Biochemist: The target is an ATP-grasp domain-containing protein from Paenibacillus: MTYVGYRPNVPVPETNNKLFSQMRGNIIAVLPEYLGVNRNGQLSFFVKDGALRTFFRPECVEMINLLDDEPGGLTRKGLIDLLAALETALKKRKTILYADVILLYEADEDGSLAYLELNIRNQIHYAS

The starting nanobody, numbered sequentially, is: EVQLVESGGGLVQAGGSLRLSCVASGIPSLSEFVAWYRQPPGNERDWVATILDGKLYYADSVKGRFTVSRDNAKNTLYLQMNSLEPEDTATYYCWDADRKIWGQGTLVTVSS

Backbone model:
């Protein structure tokens, strides 16, 4: 879905392939610190003109209602599955032009990817 | 004690090439999740390239110019850097992500 209120100043990509490549790189750069450590997490991105503008370093999410002695967090395979799921989700969508993009994930007890949510918060420009 | 030691940095003119090496000691082998990062002067650490379970990943800024590789017999991670630009000036670090061990860094300076 393309919002009509935002007008890019530069040519924009026709697909989300570049955005995915940029998001993947940042995820690979940062998320390994949290493998096997955090059962869930949040990665926040700001997209402008169809490309990643800002990556907000992930923060440790406090695990409410989790068992105290549960070790956890994504395995290396869980990370690979997360990247594959993200790629699939972005390929099915129209080009994201101007949005906050929030990626939420959870790991199962065995470290597999249990949950992935891609939350896209598009802005609508009403003036001018 | 476990160490990662980078080498191969130096001064090079724009358009030139360098090959960085990262030798692991004190462990039987580098893990399957290893990477190069760089820290430009006065800036935050930037990701450069990763080997993850045999797959190669590159930051957009270095795609087509840099190649990451490893030699398991020598317990060494490499970064081949071609078509260097002044913006590539940084201290380059290797990282074993599974072991969470950083190297000491090797300085690369690219002059115009």

Structural biologist: The structures here are computed, so every effect on binding is a prediction rather than a measurement.

Biochemist: The binder's CDR2 meets target Arg76 through Leu52 packing and an Asp53 salt bridge. Could Leu52Met/Asp53Asn give a tighter hold?

Structural biologist: No, a looser hold is predicted. The mutant has no reliable pose, and neither substitution can be singled out.

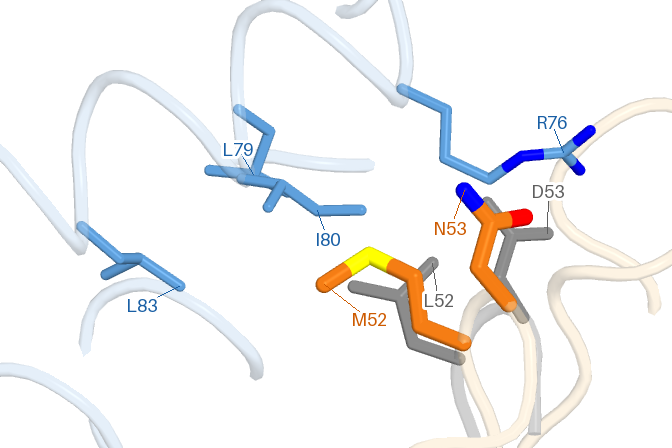
Leu52Met/Asp53Asn near target Arg76 and Ile80, with old side chains gray, new ones orange and target residues blue. Each close-up shows one of several predicted models, with close polar atoms joined by dashes; only those that persist from model to model count as bonds in the text.

Biochemist: In CDR2, Thr50 rests on target Ile28, while CDR3's Lys100 grazes target Pro32, Glu33 and Leu35. Does Thr50Arg/Lys100Glu push affinity up or down?

Structural biologist: Far down, in the prediction, with no dependable pose. Arginine may crowd Ile28, or glutamate may repel Glu33.

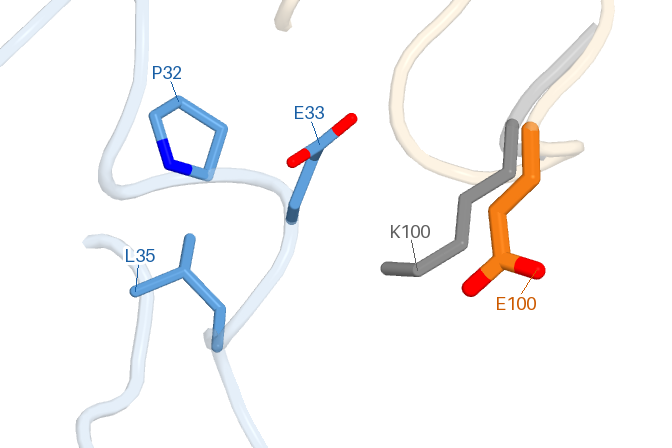
Lys100Glu overlaid on the parent pose, near target Pro32, Glu33 and Leu35.

Biochemist: CDR3's Asp98 also forms a salt bridge with target Arg76. Is binding preserved in Asp98Met?

Structural biologist: No, predicted binding is reduced and the placement uncertain, probably because methionine cannot pair with the arginine's charge.

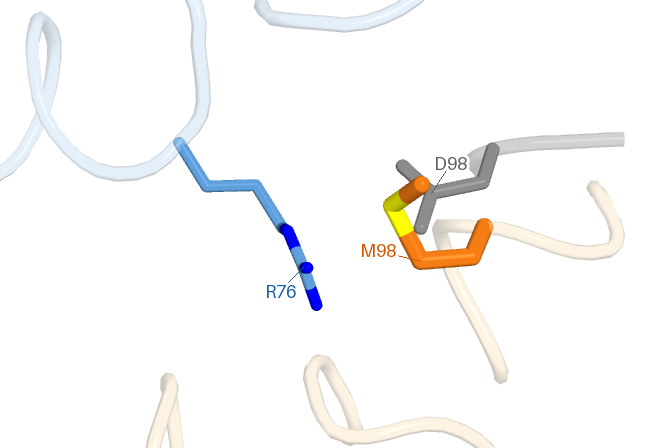
Asp98Met beside target Arg76.

Biochemist: Binder Leu52 touches target Arg76, and CDR2's Tyr57 lies against target Arg24 and Ile28. Could Leu52Arg/Tyr57Leu tighten the hold?

Structural biologist: No, the modelled hold is much looser, without a settled pose. Placing arginine beside Arg76 and removing an aromatic ring could each contribute.

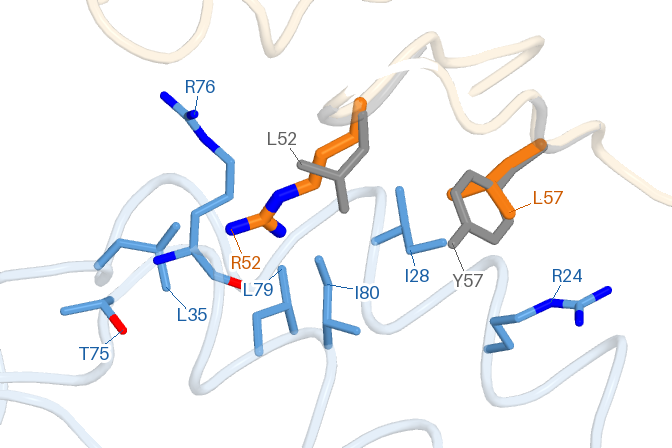
Leu52Arg/Tyr57Leu overlaid on the parent pose, near target Arg24, Ile28 and Arg76.

Biochemist: Which way does Asp98Tyr move affinity, replacing that acidic partner of target Arg76?

Structural biologist: Sharply down, by prediction. No clear pose emerges; tyrosine's hydroxyl is presumably a poor substitute for a carboxylate.

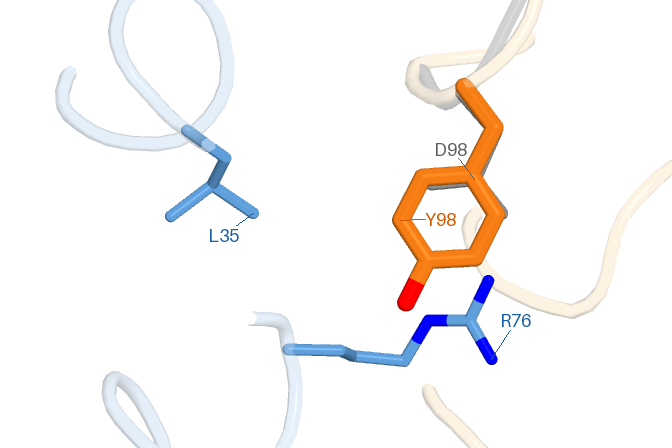
Asp98Tyr overlaid on the parent pose, near target Leu35 and Arg76.

Biochemist: Is binding preserved with Asp98Trp at the same salt bridge?

Structural biologist: No, it's expected to fall greatly, again without a trustworthy pose. Both aromatics fare worse than methionine, suggesting that rigid bulk compounds the loss of charge.

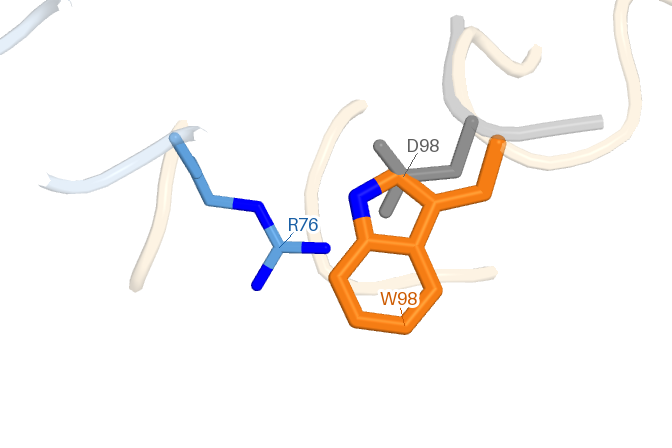
Asp98Trp overlaid on the parent pose, beside target Arg76.

Biochemist: Could Leu52Ile/Asp53Trp, changing the CDR2 packing and salt bridge at target Arg76, strengthen the grip?

Structural biologist: No, the computed grip is far weaker and the geometry unresolved. Isoleucine's branching near the backbone or tryptophan's size may fit poorly.

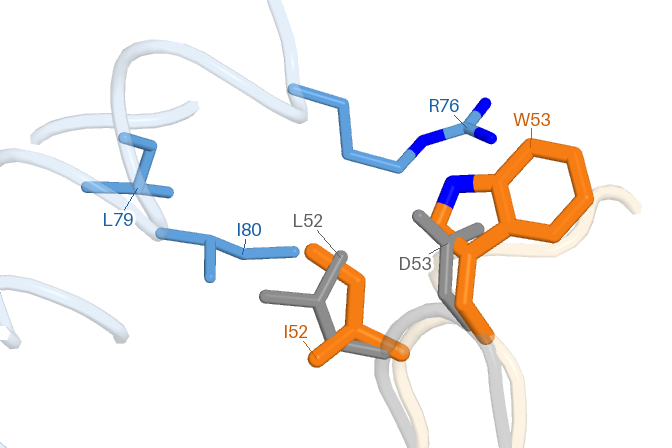
Leu52Ile/Asp53Trp overlaid on the parent pose, near target Arg76, Leu79 and Ile80.

Biochemist: Binder Thr50 and Tyr57 share target Ile28, with the tyrosine also reaching Arg24. I'd welcome your opinion on whether Thr50Arg/Tyr57Val raises or lowers affinity.

Structural biologist: It lowers predicted affinity greatly, leaving no convincing pose. Both Thr50Arg mutants do badly, but each carries another substitution, so arginine's role remains unproven.

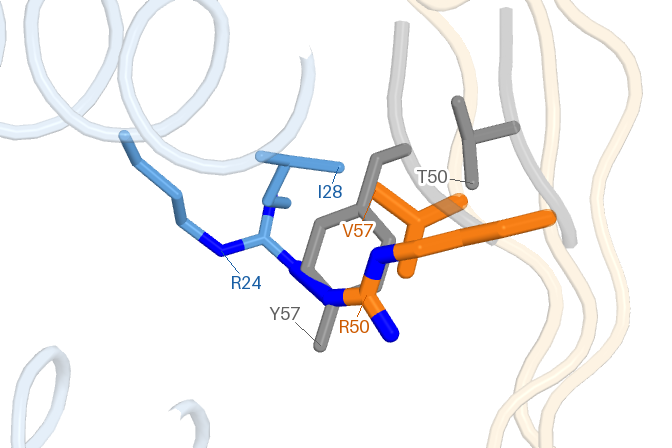
Thr50Arg/Tyr57Val near target Arg24 and Ile28.

Biochemist: CDR3's Trp95 sits against target Pro32. Is binding preserved in Trp95Tyr?

Structural biologist: Preserved and improved, the prediction says, so this becomes the parent sequence. Tyrosine keeps the Pro32 contact, while binder Glu32 now meets target Arg76, and binder Leu52 and Asp53 reach target Ile80. The smaller ring may let the surfaces settle closer.

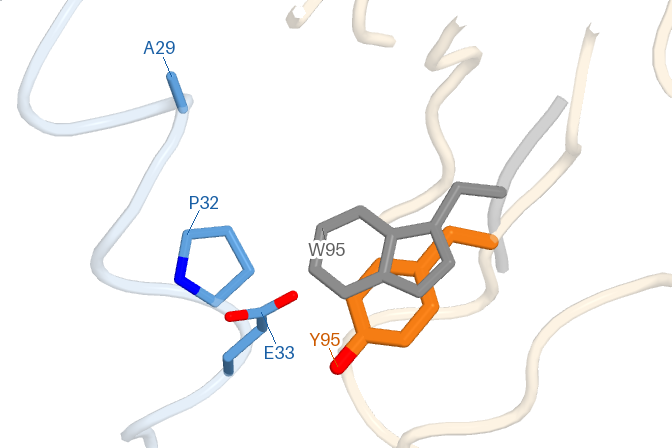
Trp95Tyr near target Ala29, Pro32 and Glu33.

Biochemist: With binder Leu52 now touching target Arg76 and Ile80, could Leu52Gln give a tighter hold?

Structural biologist: No, a far looser one is expected, with no reliable pose. A polar amide probably suits Ile80 and the arginine's hydrocarbon stem poorly.

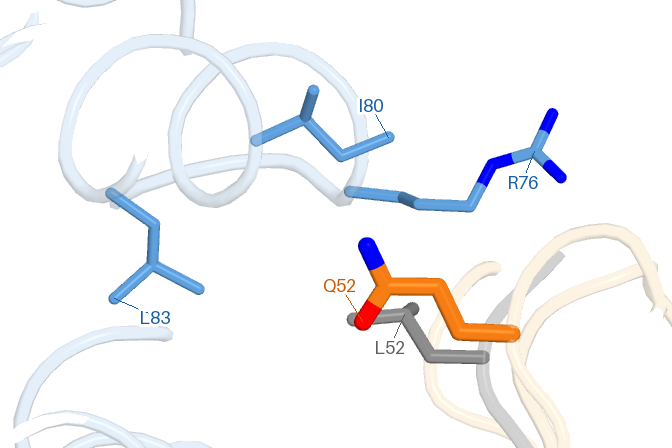
Leu52Gln near target Arg76, Ile80 and Leu83.

Biochemist: Binder Asp98 pairs with target Arg76, and binder Lys100 hydrogen-bonds to the target's Leu35 backbone. Does Asp98Glu/Lys100Gln send affinity up or down?

Structural biologist: Up, as modelled, and both join the parent sequence. Glu98 keeps the packing and salt bridge, while Gln100 bonds to the target backbone at Pro32 and Leu35. Binder Tyr95 gains a hydrogen bond to that Pro32 backbone, and framework Trp102 meets target Glu33. The added bonds may explain the gain, though neither substitution can be credited alone.

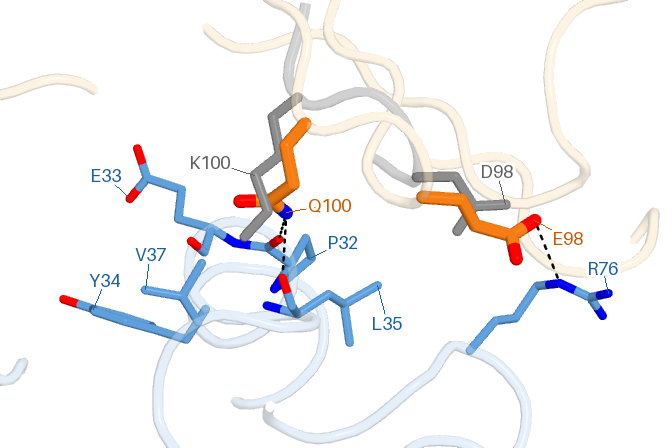
Asp98Glu/Lys100Gln near target Pro32, Leu35 and Arg76.

Biochemist: CDR2's Leu56 makes no lasting target contact. Is binding preserved in Leu56Pro?

Structural biologist: Yes, predicted binding is essentially preserved. Proline makes no consistent contact either, which probably explains it. The parent sequence keeps leucine.

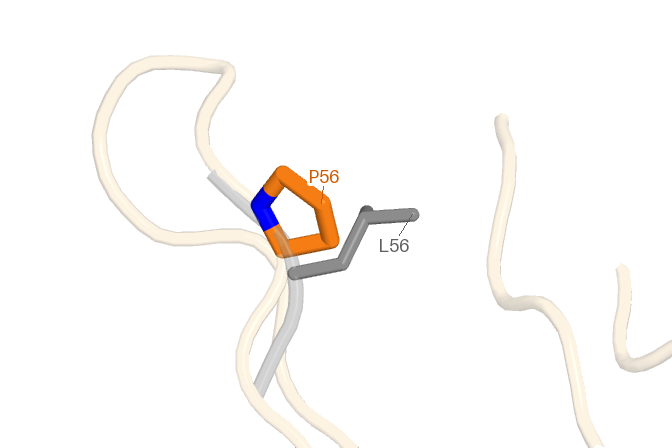
Leu56Pro, with no target residue close enough to draw.

Biochemist: Could Tyr57Trp, enlarging the ring against target Arg24 and Ile28, tighten the hold?

Structural biologist: No, the computed hold is much looser. Tryptophan keeps both contacts and binder Phe33 gains target Leu31, but hydrogen bonds to the target backbone disappear: from binder Tyr37 to Ala29, and from binder Tyr95 and Gln100 to Pro32. The larger ring may nudge those groups out of alignment.

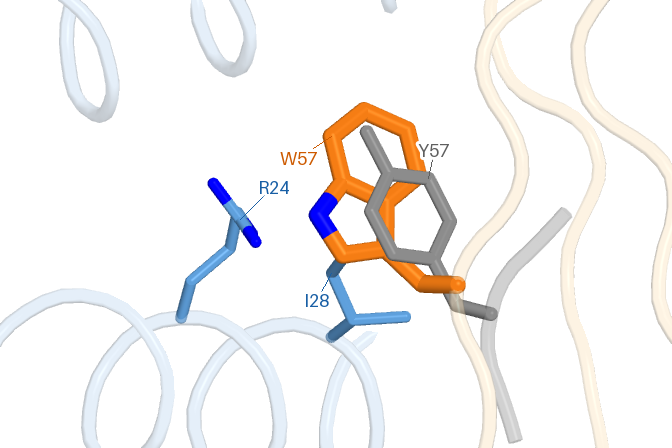
Tyr57Trp beside target Arg24 and Ile28.

Biochemist: CDR1's Phe33 contacts target Pro32, Leu35, Arg76 and Leu79. Does Phe33Leu raise or lower affinity?

Structural biologist: It raises predicted affinity and enters the parent sequence. Leucine retains only Pro32 and Arg76, so the contacts don't explain the improvement.

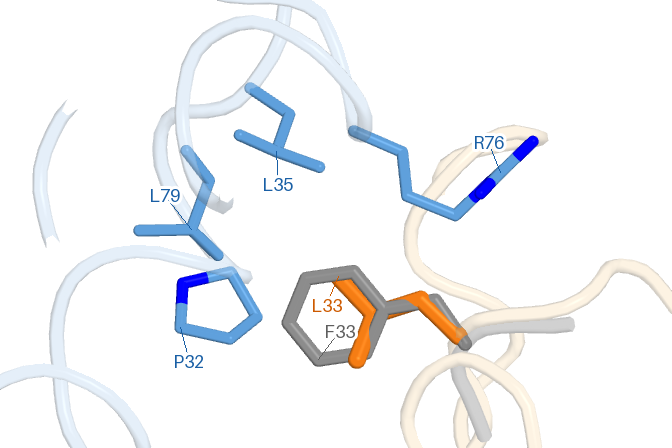
Phe33Leu near target Pro32, Leu35, Arg76 and Leu79.

Biochemist: Does binding survive Leu52Ala/Tyr57Trp, altering the leucine against target Arg76 and Ile80 and the tyrosine against Arg24 and Ile28?

Structural biologist: It's predicted to drop steeply, with no dependable pose. Tyr57Trp is already costly alone, and alanine probably sacrifices packing as well.

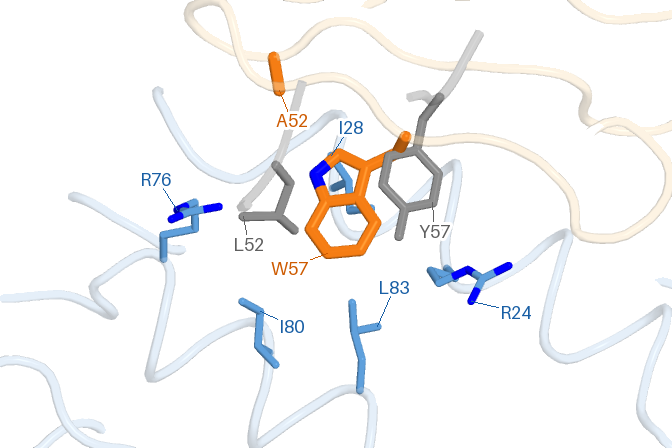
Leu52Ala/Tyr57Trp near target Arg24, Ile28, Arg76 and Ile80.

Biochemist: CDR3's Ala97 nestles against target Pro32. Could Ala97His give a firmer grip?

Structural biologist: No, a much weaker one is expected. Histidine still touches Pro32, but the binder shifts. Its Tyr37 and Tyr95 lose their bonds to the target backbone, and framework Arg45 loses a backbone hydrogen bond with target Arg57. There seems to be little room here.

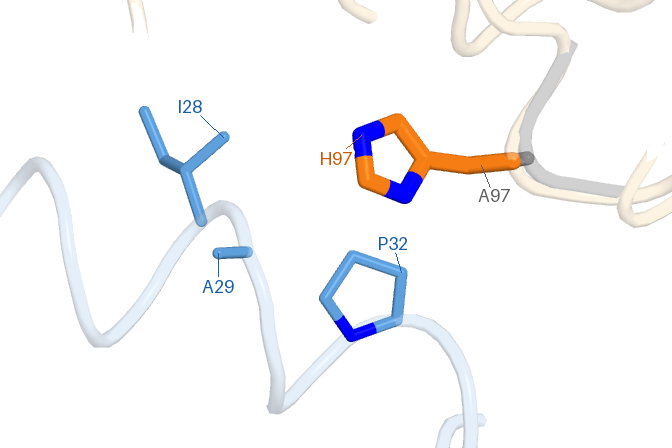
Ala97His near target Ile28, Ala29 and Pro32, with the parent overlaid on the mutant's pose.

Biochemist: Binder Asp53 pairs with target Arg76, and binder Gln100 bonds to the target's Leu35 backbone. Which way does Asp53Leu/Gln100Trp push affinity?

Structural biologist: Far down, in the prediction, and the placement is uncertain. Losing either polar contact, or adding tryptophan's bulk, could be responsible.

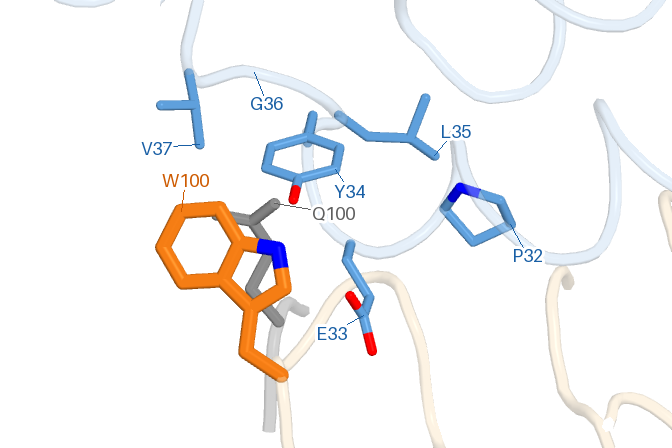
Gln100Trp near target Pro32, Glu33 and Leu35.

Biochemist: Binder Leu33 touches target Pro32 and Arg76. Is binding preserved in Leu33Trp?

Structural biologist: No, modelled binding is greatly reduced. Tryptophan leaves Pro32 and lies against target Leu31, Thr75, Arg76 and Leu79. Binder Tyr37 and Leu52 gain packing, but binder Arg45 loses its salt bridge to target Glu33, and binder Tyr95 loses its Pro32 hydrogen bond and Glu33 contact. The extra bulk apparently disrupts more than it adds.

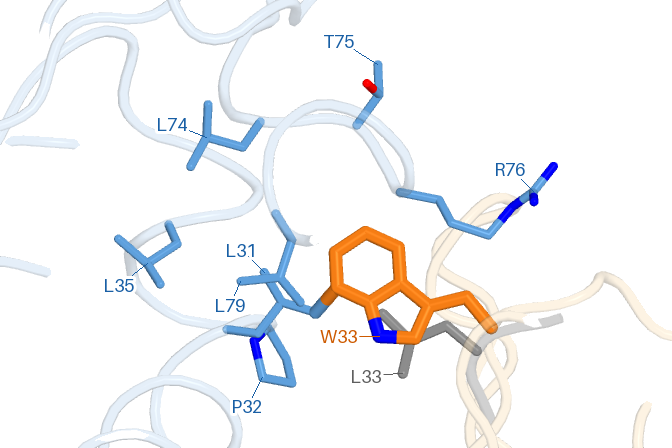
Leu33Trp near target Leu31, Pro32, Thr75, Arg76 and Leu79.

Biochemist: Could Asp53Gln, replacing CDR2's salt bridge to target Arg76, tighten the hold?

Structural biologist: No, the predicted hold stays similar, and the parent sequence keeps aspartate. Glutamine hydrogen-bonds to Arg76 and touches target Ile80, which may offset the missing charge.

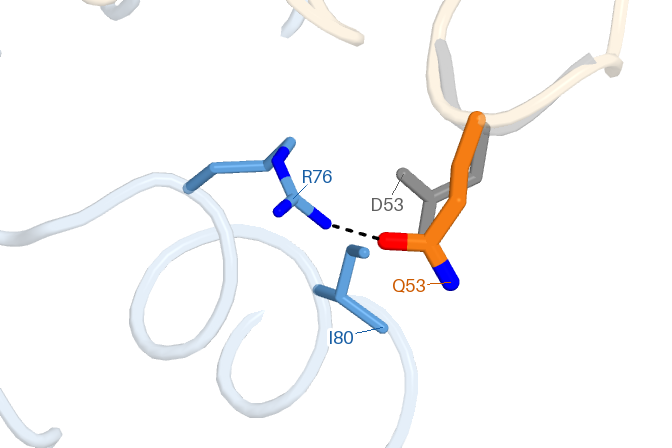
Asp53Gln beside target Arg76 and Ile80.

Biochemist: Which design comes out best overall?

Structural biologist: The Phe33Leu/Trp95Tyr/Asp98Glu/Lys100Gln mutant, which has a confidently modelled interface and is predicted to bind far better than the start: EVQLVESGGGLVQAGGSLRLSCVASGIPSLSELVAWYRQPPGNERDWVATILDGKLYYADSVKGRFTVSRDNAKNTLYLQMNSLEPEDTATYYCYDAERQIWGQGTLVTVSS

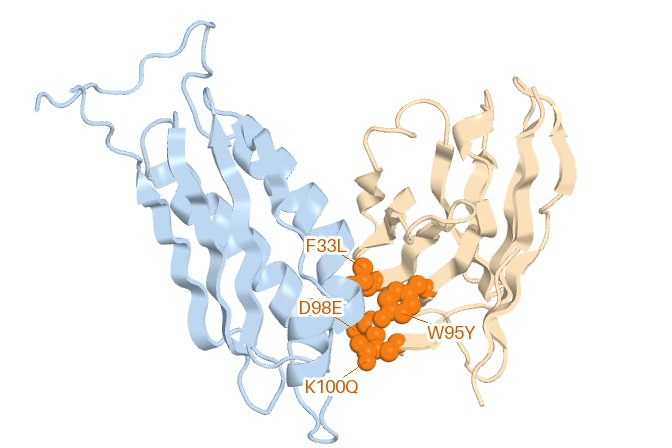
The final complex, with the target pale blue, the binder pale orange and substituted side chains as orange spheres.

Biochemist: What does this target want from a binder?

Structural biologist: The predictions favor surrounding target Arg76 with an acid at binder position 98, leucine at 52 and a polar partner at 53, where aspartate and glutamine perform similarly. Around target Pro32, they favor moderate size: binder Leu33, Tyr95 and a small Ala97, with Tyr95 and Gln100 bonding to the target backbone.

They also favor keeping binder Thr50 and Tyr57 against target Ile28. The framework contributes too, with Tyr37 and Trp47 at target Ala29 and Arg45 paired with target Glu33.

They argue against removing the acid at binder position 98, making 52 polar, enlarging 97 or putting tryptophan at 33 or 57. A bigger side chain can keep or add local contacts yet weaken predicted binding, apparently by disturbing hydrogen bonds elsewhere.